A nanobody against the PRC barrel of mycobacterial RimM

Our target is the PRC barrel domain of RimM, a ribosome maturation factor from a Mycobacterium species. The site spans several strands, where leucines lie alongside glutamates, and the neighboring loops, including the stretch that ends the chain.

Here is the target: PDEYYDHQLEGLLVRTVDGVDVGTVAEVLHTAAGELLSVKTPEGAEILVPFVTAIVPRVSLADGLVEIDPPEGL

And here is the starting binder, a nanobody of 118 residues: QWQLVESGGGLVQAGGSLRLSCTASGFSIRNYLVGWYRQTAGNEREWVAFIFPGGGTVYADSVKGRFTISRDNAKNTVYLQMNSLKPEDTAVYYCATHRHKYRDKASWGQGTPVTVSS

Co-folded model of the target and the binder:
């Protein structure tokens, strides 16, 4: 729902609402039905996160942070 | 070639149930984020539910508690069990898989229409 340019999101730290670091935003993927964040973990894995409020409740450019509320088994 | 085929839509009275199926060919559906979406005439597609490769699920507020997304890896199929259907659930339902590599477009099916009568 919020409007961000891709470069504003790229490089942000991804952290759960419980304070657990997940990785960093490597890329924003655009589809016909919305955006996904490609999050790169420190181990080099990729996690795709739909950019919807239910999963991404907060983005803070000032803190360099994307907070996620992931389901178990992401 | 990666393909998804939706099925299971139809006409049902309010309060009824339907189960939609999304069968993949050309790839193993368990390895990818899969979403169900729906679209009414004149509106953008809206997400309904996601199932993640690790098995986690998430639902839109409008369907939470009524719809269940699930996956049968042996049949290469993702399901959407829709219970307590309302006229507002009337839409064409689409499944899509999402992958990053090479900026592949989401693979979409042709959709399966659902009509919920009052």
């Amino acid at each position: 729902p919020d409007e961000y340019y891709d470069h504003q999101l790229e490089g942000l730290l991804v952290r759960t609402v419980d304070g657990v670091d997940v990785g960093t935003v490597a890329e924003v993927l655009h589809t016909a039905a919305g955006e996904l964040l490609s999050v790169k973990t420190p181990e080099g894995a990729e996690i795709l996160v739909p950019f919807v409020t239910a999963i991404v409740p907060r983005v803070s450019l000032a803190d360099g942070l994307v907070e996620i509320d992931p389901p178990e088994g992401l | 070639q990666w393909q998804l085929v939706e099925s299971g839509g139809g006409l049902v009275q309010a309060g009824g149930s339907l189960r939609l199926s999304c069968t993949a060919s050309g790839f193993s559906i368990r390895n990818y984020l899969v979403g169900w979406y729906r679209q009414t005439a004149g509106n953008e597609r809206e997400w309904v539910a996601f199932i993640f490769p690790g098995g986690g699920t998430v639902y839109a507020d409008s369907v939470k508690g009524r719809f269940t997304i699930s996956r049968d890896n042996a049949k290469n199929t993702v399901y959407l069990q829709m219970n307590s259907l309302k006229p507002e659930d009337t839409a064409v339902y689409y499944c899509a898989t999402h992958r990053h590599k090479y900026r592949d477009k989401a693979s979409w099916g042709q959709g399966t229409p659902v009509t919920v009568s009052s």

Numbering runs sequentially along each chain, without an antibody scheme. Every structure and binding outcome here is a computed prediction, and none is a measurement.

At the start, the binder's CDR2 lies over target Pro50, Ile55 and the loop from Pro71 to Leu74, while CDR3 meets target Leu29, Leu36, Glu46 and Leu48. CDR1 and the framework add nonpolar contacts. Each variant is built on the best design so far, the current lead, and compared with it.

We begin with Gly54Ala in CDR2, where the glycine just brushes target Gly73 and Leu74. With this change, the binder is predicted to hold the target more loosely. The complex cannot be modelled reliably, so we have no new contacts to interpret, and the starting design remains the current lead.

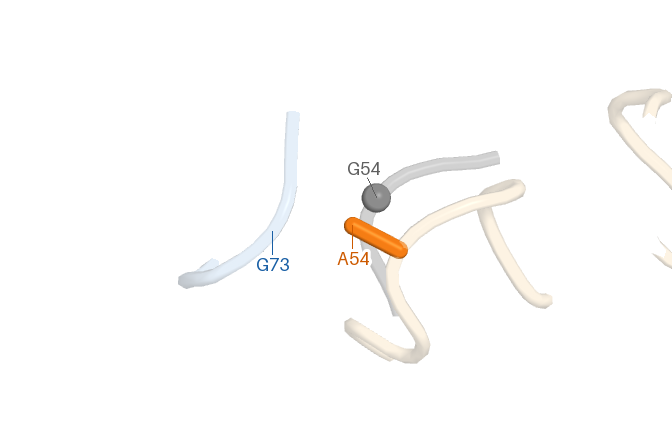
Gly54Ala is shown beside target Gly73, with the old side chain in gray, the new one in orange and the target in blue. Dashes in these pictures mark polar contacts in a single prediction; some don't hold up in repeat predictions, and the text doesn't count them.

Next is Thr57Asp, at a CDR2 threonine that grazes target Pro71. Predicted binding trails that of the current lead. The aspartate grazes the same proline, and binder Arg103 gains a salt bridge to target Glu27, but binder Gly55 and Gly56 lose their backbone hydrogen bonds to target Gly73. Those losses may outweigh the new charge pair.

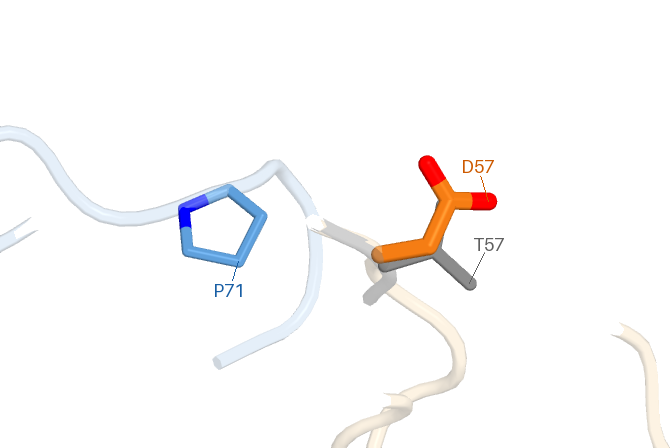
Thr57Asp is shown with target Pro71.

In CDR3, Arg99Ser replaces an arginine that makes only faint contact with target Leu29 and Leu48. For this variant, the computed affinity improves greatly, and it becomes the current lead. Serine touches those leucines just as faintly. Elsewhere, binder Arg103 forms a salt bridge with target Glu27, and binder Gly56 loses its backbone bond to target Glu72. The benefit may come from removing a long, charged side chain beside a nonpolar patch, letting CDR3 settle.

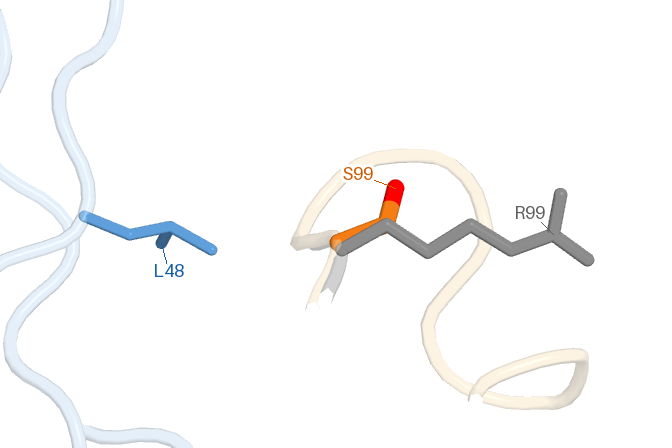
Arg99Ser is shown with target Leu48.

With Ser99 carried forward, consider Gly54Ile. In the current lead, this glycine makes a backbone hydrogen bond to target Gly73. Carrying isoleucine, the binder forms a far weaker predicted interaction. The new residue rests against Gly73, but the bonds to it from binder positions 54, 55 and 56 all disappear. A branched side chain probably keeps the two backbones from lining up.

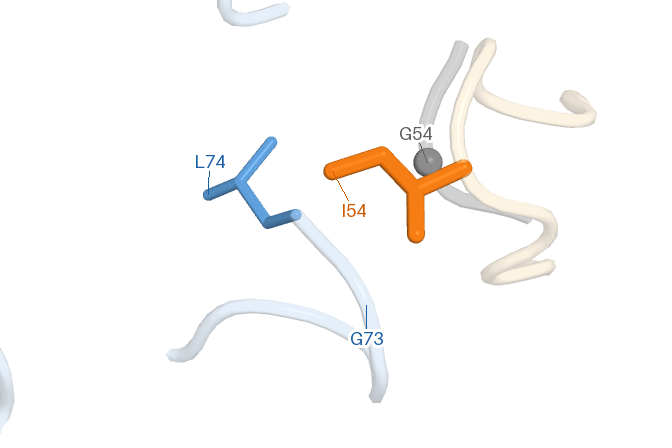
Gly54Ile is shown with target Gly73 and Leu74.

Gly54Asp puts a short acidic residue in place of that same glycine, bonded to target Gly73. This binder is expected to stick far worse than the current lead. No dependable bound arrangement emerges, so we cannot separate the effect of charge from that of size.

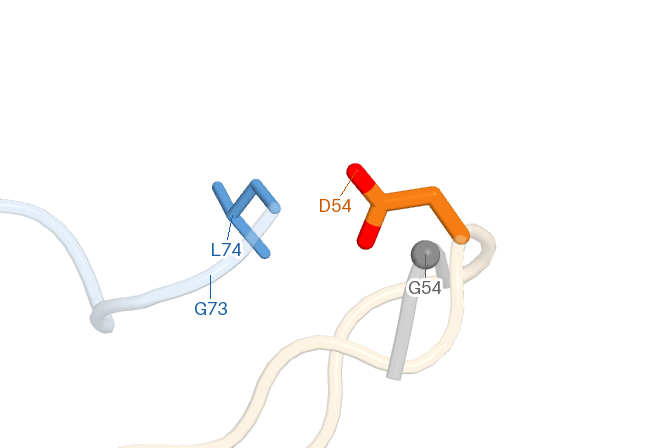
Gly54Asp is shown with target Gly73 and Leu74.

Gly54His brings a polar ring to this backbone contact with target Gly73. The modelled binder grips much more loosely. Histidine finds no stable partner, and binder Gly55 and Gly56 also lose their bonds to Gly73. Since small, branched, acidic and aromatic replacements all fare worse, the position likely needs glycine's compactness or its unusual backbone freedom.

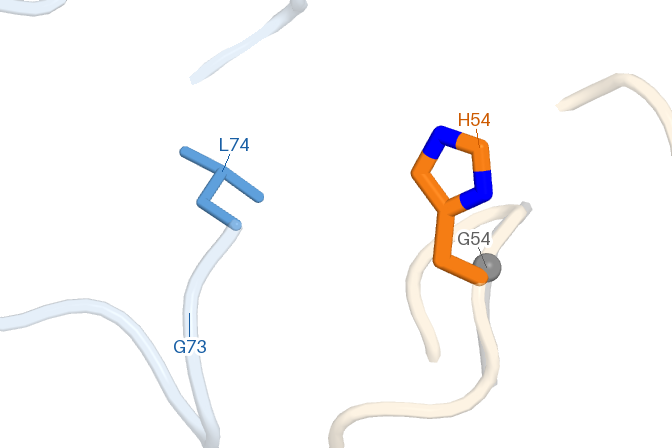
Gly54His is shown with target Gly73 and Leu74.

Two residues along, Gly56Asn changes another CDR2 glycine whose backbone bonds to target Gly73. Predicted binding falls far behind that of the current lead. Asparagine can often stand in for glycine in a turn, but apparently not here, and the placement is too uncertain to tell us why.

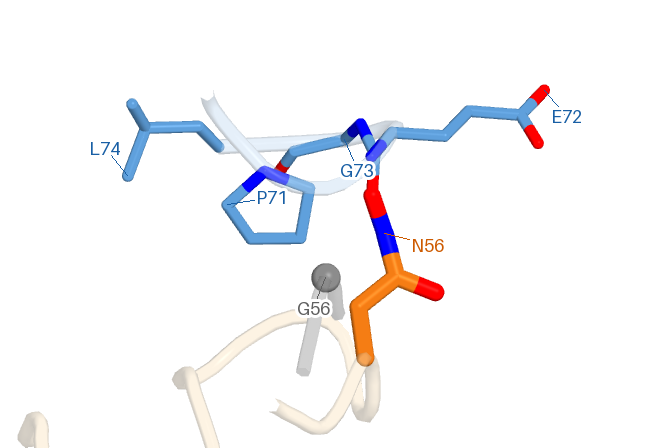
Gly56Asn is shown with target Pro71, Glu72, Gly73 and Leu74.

Gly56Thr gives this same partner of target Gly73 a branched side chain with a hydroxyl. The computed affinity declines steeply. Again there is no trustworthy structure to inspect, though threonine's restricted backbone angles may suit the turn poorly.

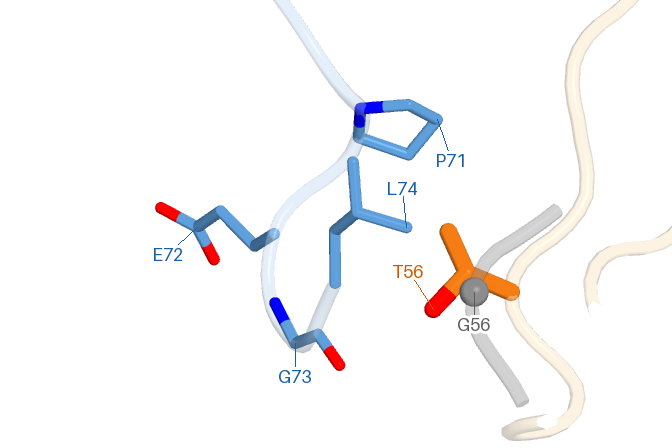
Gly56Thr is shown with target Pro71, Glu72, Gly73 and Leu74.

Back in CDR3, Ser99Met replaces the serine that skims target Leu29 and Leu48. With methionine, the predicted interaction is weaker than that of the current lead. Although it is nonpolar, methionine still only skims the leucines, and binder His100 loses contact with target Ser38. Together with the arginine result, this suggests that a long side chain is a burden here even without a charge.

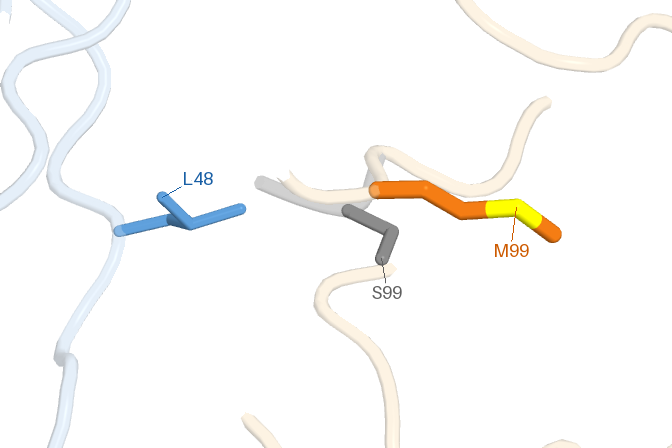
Ser99Met is shown with target Leu48.

Tyr59Phe removes the hydroxyl from a CDR2 tyrosine in marginal contact with target Ala54. The binder bearing it is predicted to stick worse than the current lead. The marginal contact remains, but CDR3 shifts: binder His100 loses a hydrogen bond to target Glu27 and its contacts with target Leu29 and Ser38, while binder Arg103 comes to lie against Leu29. The local contacts do not explain this result.

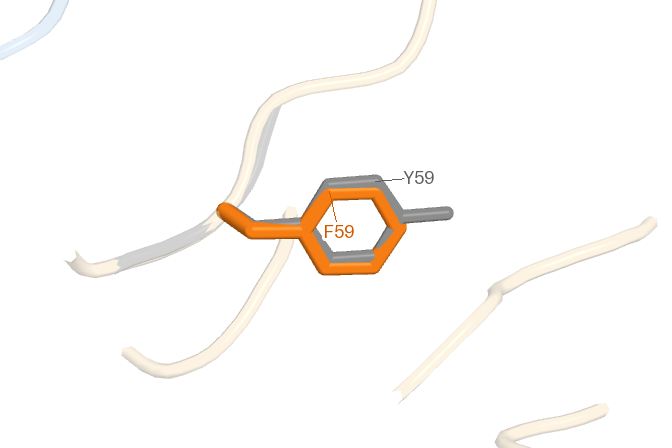
Tyr59Phe is shown with no target residue near enough to be drawn.

Gly55Ser alters the middle glycine of the CDR2 turn, which also bonds through its backbone to target Gly73. In the prediction, this variant binds far more loosely. Yet serine keeps that bond, so the contacts leave the drop unexplained. Strain in the turn is one possibility.

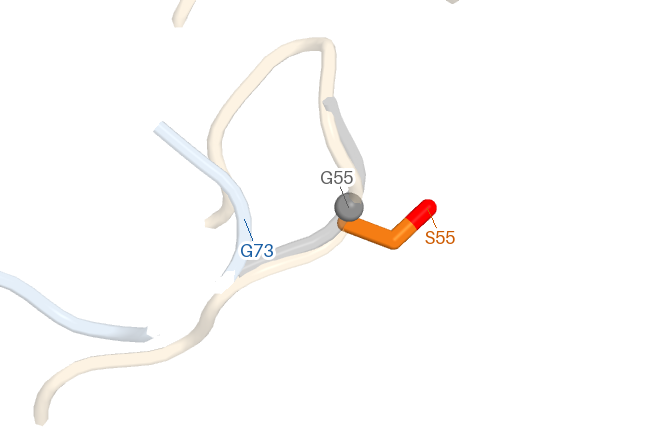
Gly55Ser is shown with target Gly73.

Now take Phe52Trp, where the CDR2 phenylalanine nestles among target Pro50, Ile55, Pro71 and Leu74. Predicted binding surpasses that of the current lead, so Trp52 is carried forward with Ser99. Tryptophan keeps those contacts and adds a hydrogen bond to the backbone of target Leu48, although binder Gly54 loses its bond to target Gly73. The indole probably suits this spot because it offers both a broad nonpolar face and an NH donor, which phenylalanine lacks.

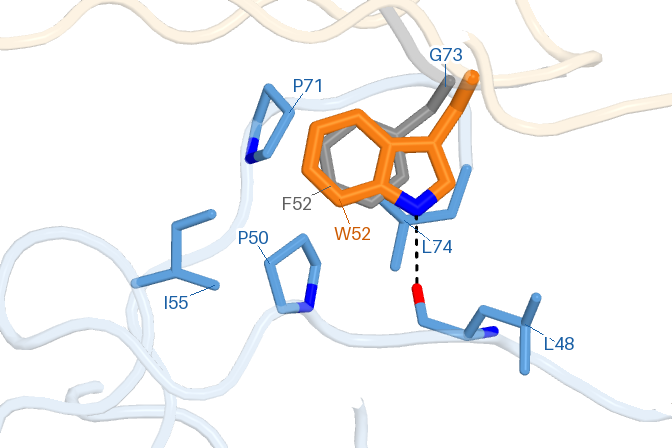
Phe52Trp is shown with target Leu48, Pro50, Ile55, Pro71, Gly73 and Leu74.

On this background, Gly56Ala adds a methyl group to a glycine still bonded to target Gly73. The predicted affinity drops sharply. Alanine leans on target Pro71, but neither it nor binder Gly55 keeps the bond to Gly73. Even a methyl seems enough to disturb the backbone pairing.

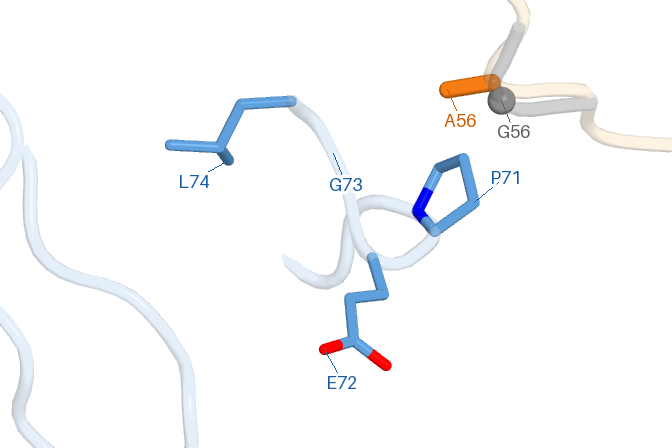
Gly56Ala is shown with target Pro71, Glu72, Gly73 and Leu74.

Ser99Gly removes the side chain from the CDR3 residue that lightly touches target Leu29 and Leu48. The modelled interaction roughly matches that of the current lead, which keeps its serine. Glycine grazes only Leu48. Binder His100 loses its contact with target Leu29 and its hydrogen bonds to target Glu27 and Glu46, while binder Arg103 gains a salt bridge to Glu46. These shifts may offset each other, and smallness appears to matter more at position 99 than the hydroxyl does.

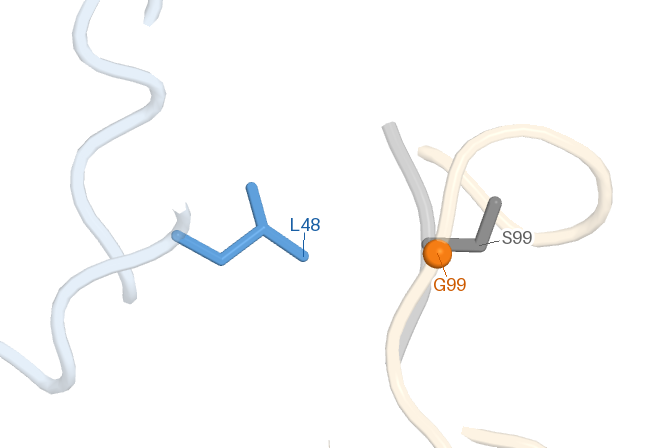
Ser99Gly is shown with target Leu48.

Gly56Ser places a small polar residue where glycine pairs with the backbone of target Gly73. This binder is expected to stick much worse than the current lead. Serine contacts target Pro71 and hydrogen bonds to the backbone of target Glu72, Gly73 and Leu74, but binder Gly55 loses its bond to Gly73. As with the other replacements here, the likely cost is a distorted turn, which extra hydrogen bonds need not repay.

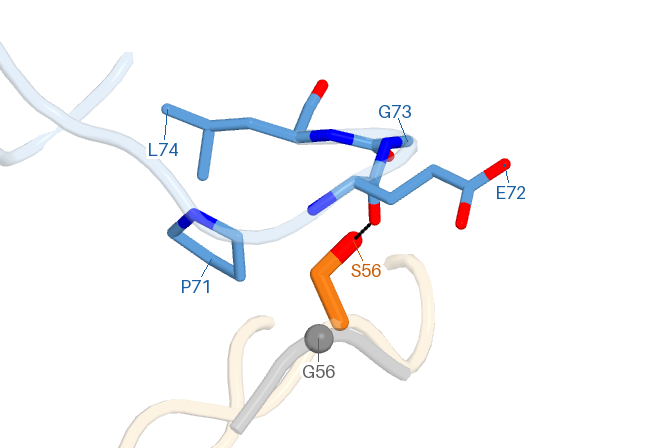
Gly56Ser is shown with target Pro71, Glu72, Gly73 and Leu74.

Lys105Gly changes a CDR3 lysine that has no consistent contact with the target. The variant is predicted to bind more tightly and becomes the current lead. Glycine brushes target Leu29, His30, Thr31 and Leu36, and its neighbor, binder Ala106, settles against Thr31. Target Glu27 loses both its hydrogen bond with binder His100 and its salt bridge with binder Arg103. A smaller, more flexible residue plausibly lets this end of CDR3 approach more closely.

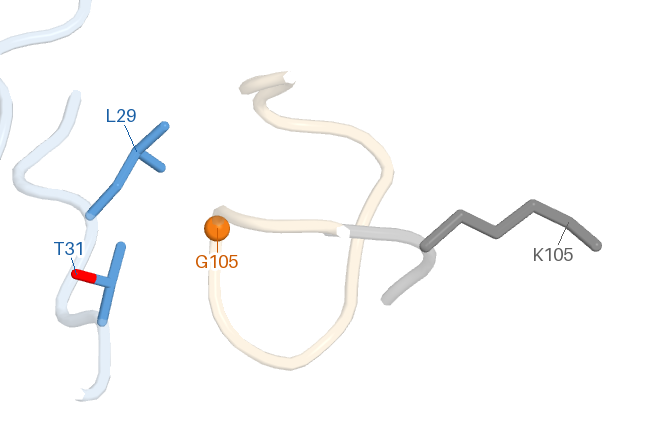
Lys105Gly is shown with target Leu29 and Thr31, with the old binder superimposed on the new pose.

The best design overall therefore combines Phe52Trp, Arg99Ser and Lys105Gly. It is predicted to bind far better than the start, and its interface is modelled with confidence.

Here is its sequence: QWQLVESGGGLVQAGGSLRLSCTASGFSIRNYLVGWYRQTAGNEREWVAFIWPGGGTVYADSVKGRFTISRDNAKNTVYLQMNSLKPEDTAVYYCATHSHKYRDGASWGQGTPVTVSS

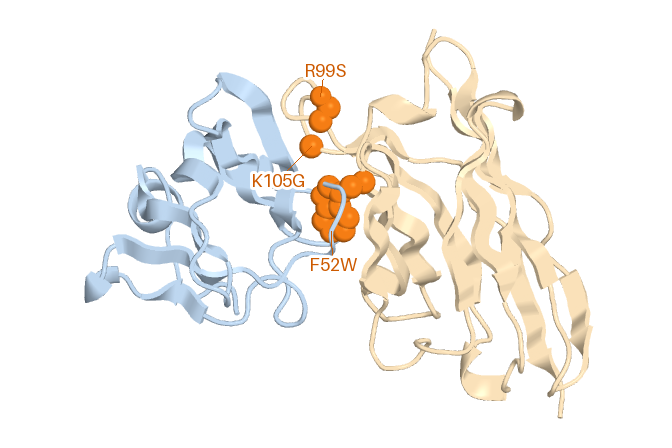
The whole final complex is shown with the target in pale blue, the binder in pale orange and the side chains that differ from the start as orange spheres.

So what does this target want from a binder? The predictions favor a large aromatic residue at binder position 52, with tryptophan covering the patch of target Pro50, Ile55, Pro71 and Leu74 and bonding to the backbone of target Leu48. Beside it they favor glycines at binder positions 54, 55 and 56, the latter two pairing with the backbone of target Gly73. In CDR3 they favor small residues: serine or glycine at 99, and glycine over lysine at 105.

Other residues carry the modelled interface too, though they are never varied. Binder Leu33 and Phe50 meet target Pro50, binder Tyr37 and Trp108 meet target Ala33, and binder Trp47 and Val58 together cover target Val52, Ala54 and Ile55. Binder His98 rests on target Leu36, and binder His100 lies against target Leu29 while hydrogen bonding to target Glu46.

The predictions argue against side chains in the glycine turn, long residues at binder position 99, aspartate at 57 and phenylalanine at 59. A salt bridge to target Glu27 appears dispensable. What they seem to reward is close backbone approach around a well-covered nonpolar patch.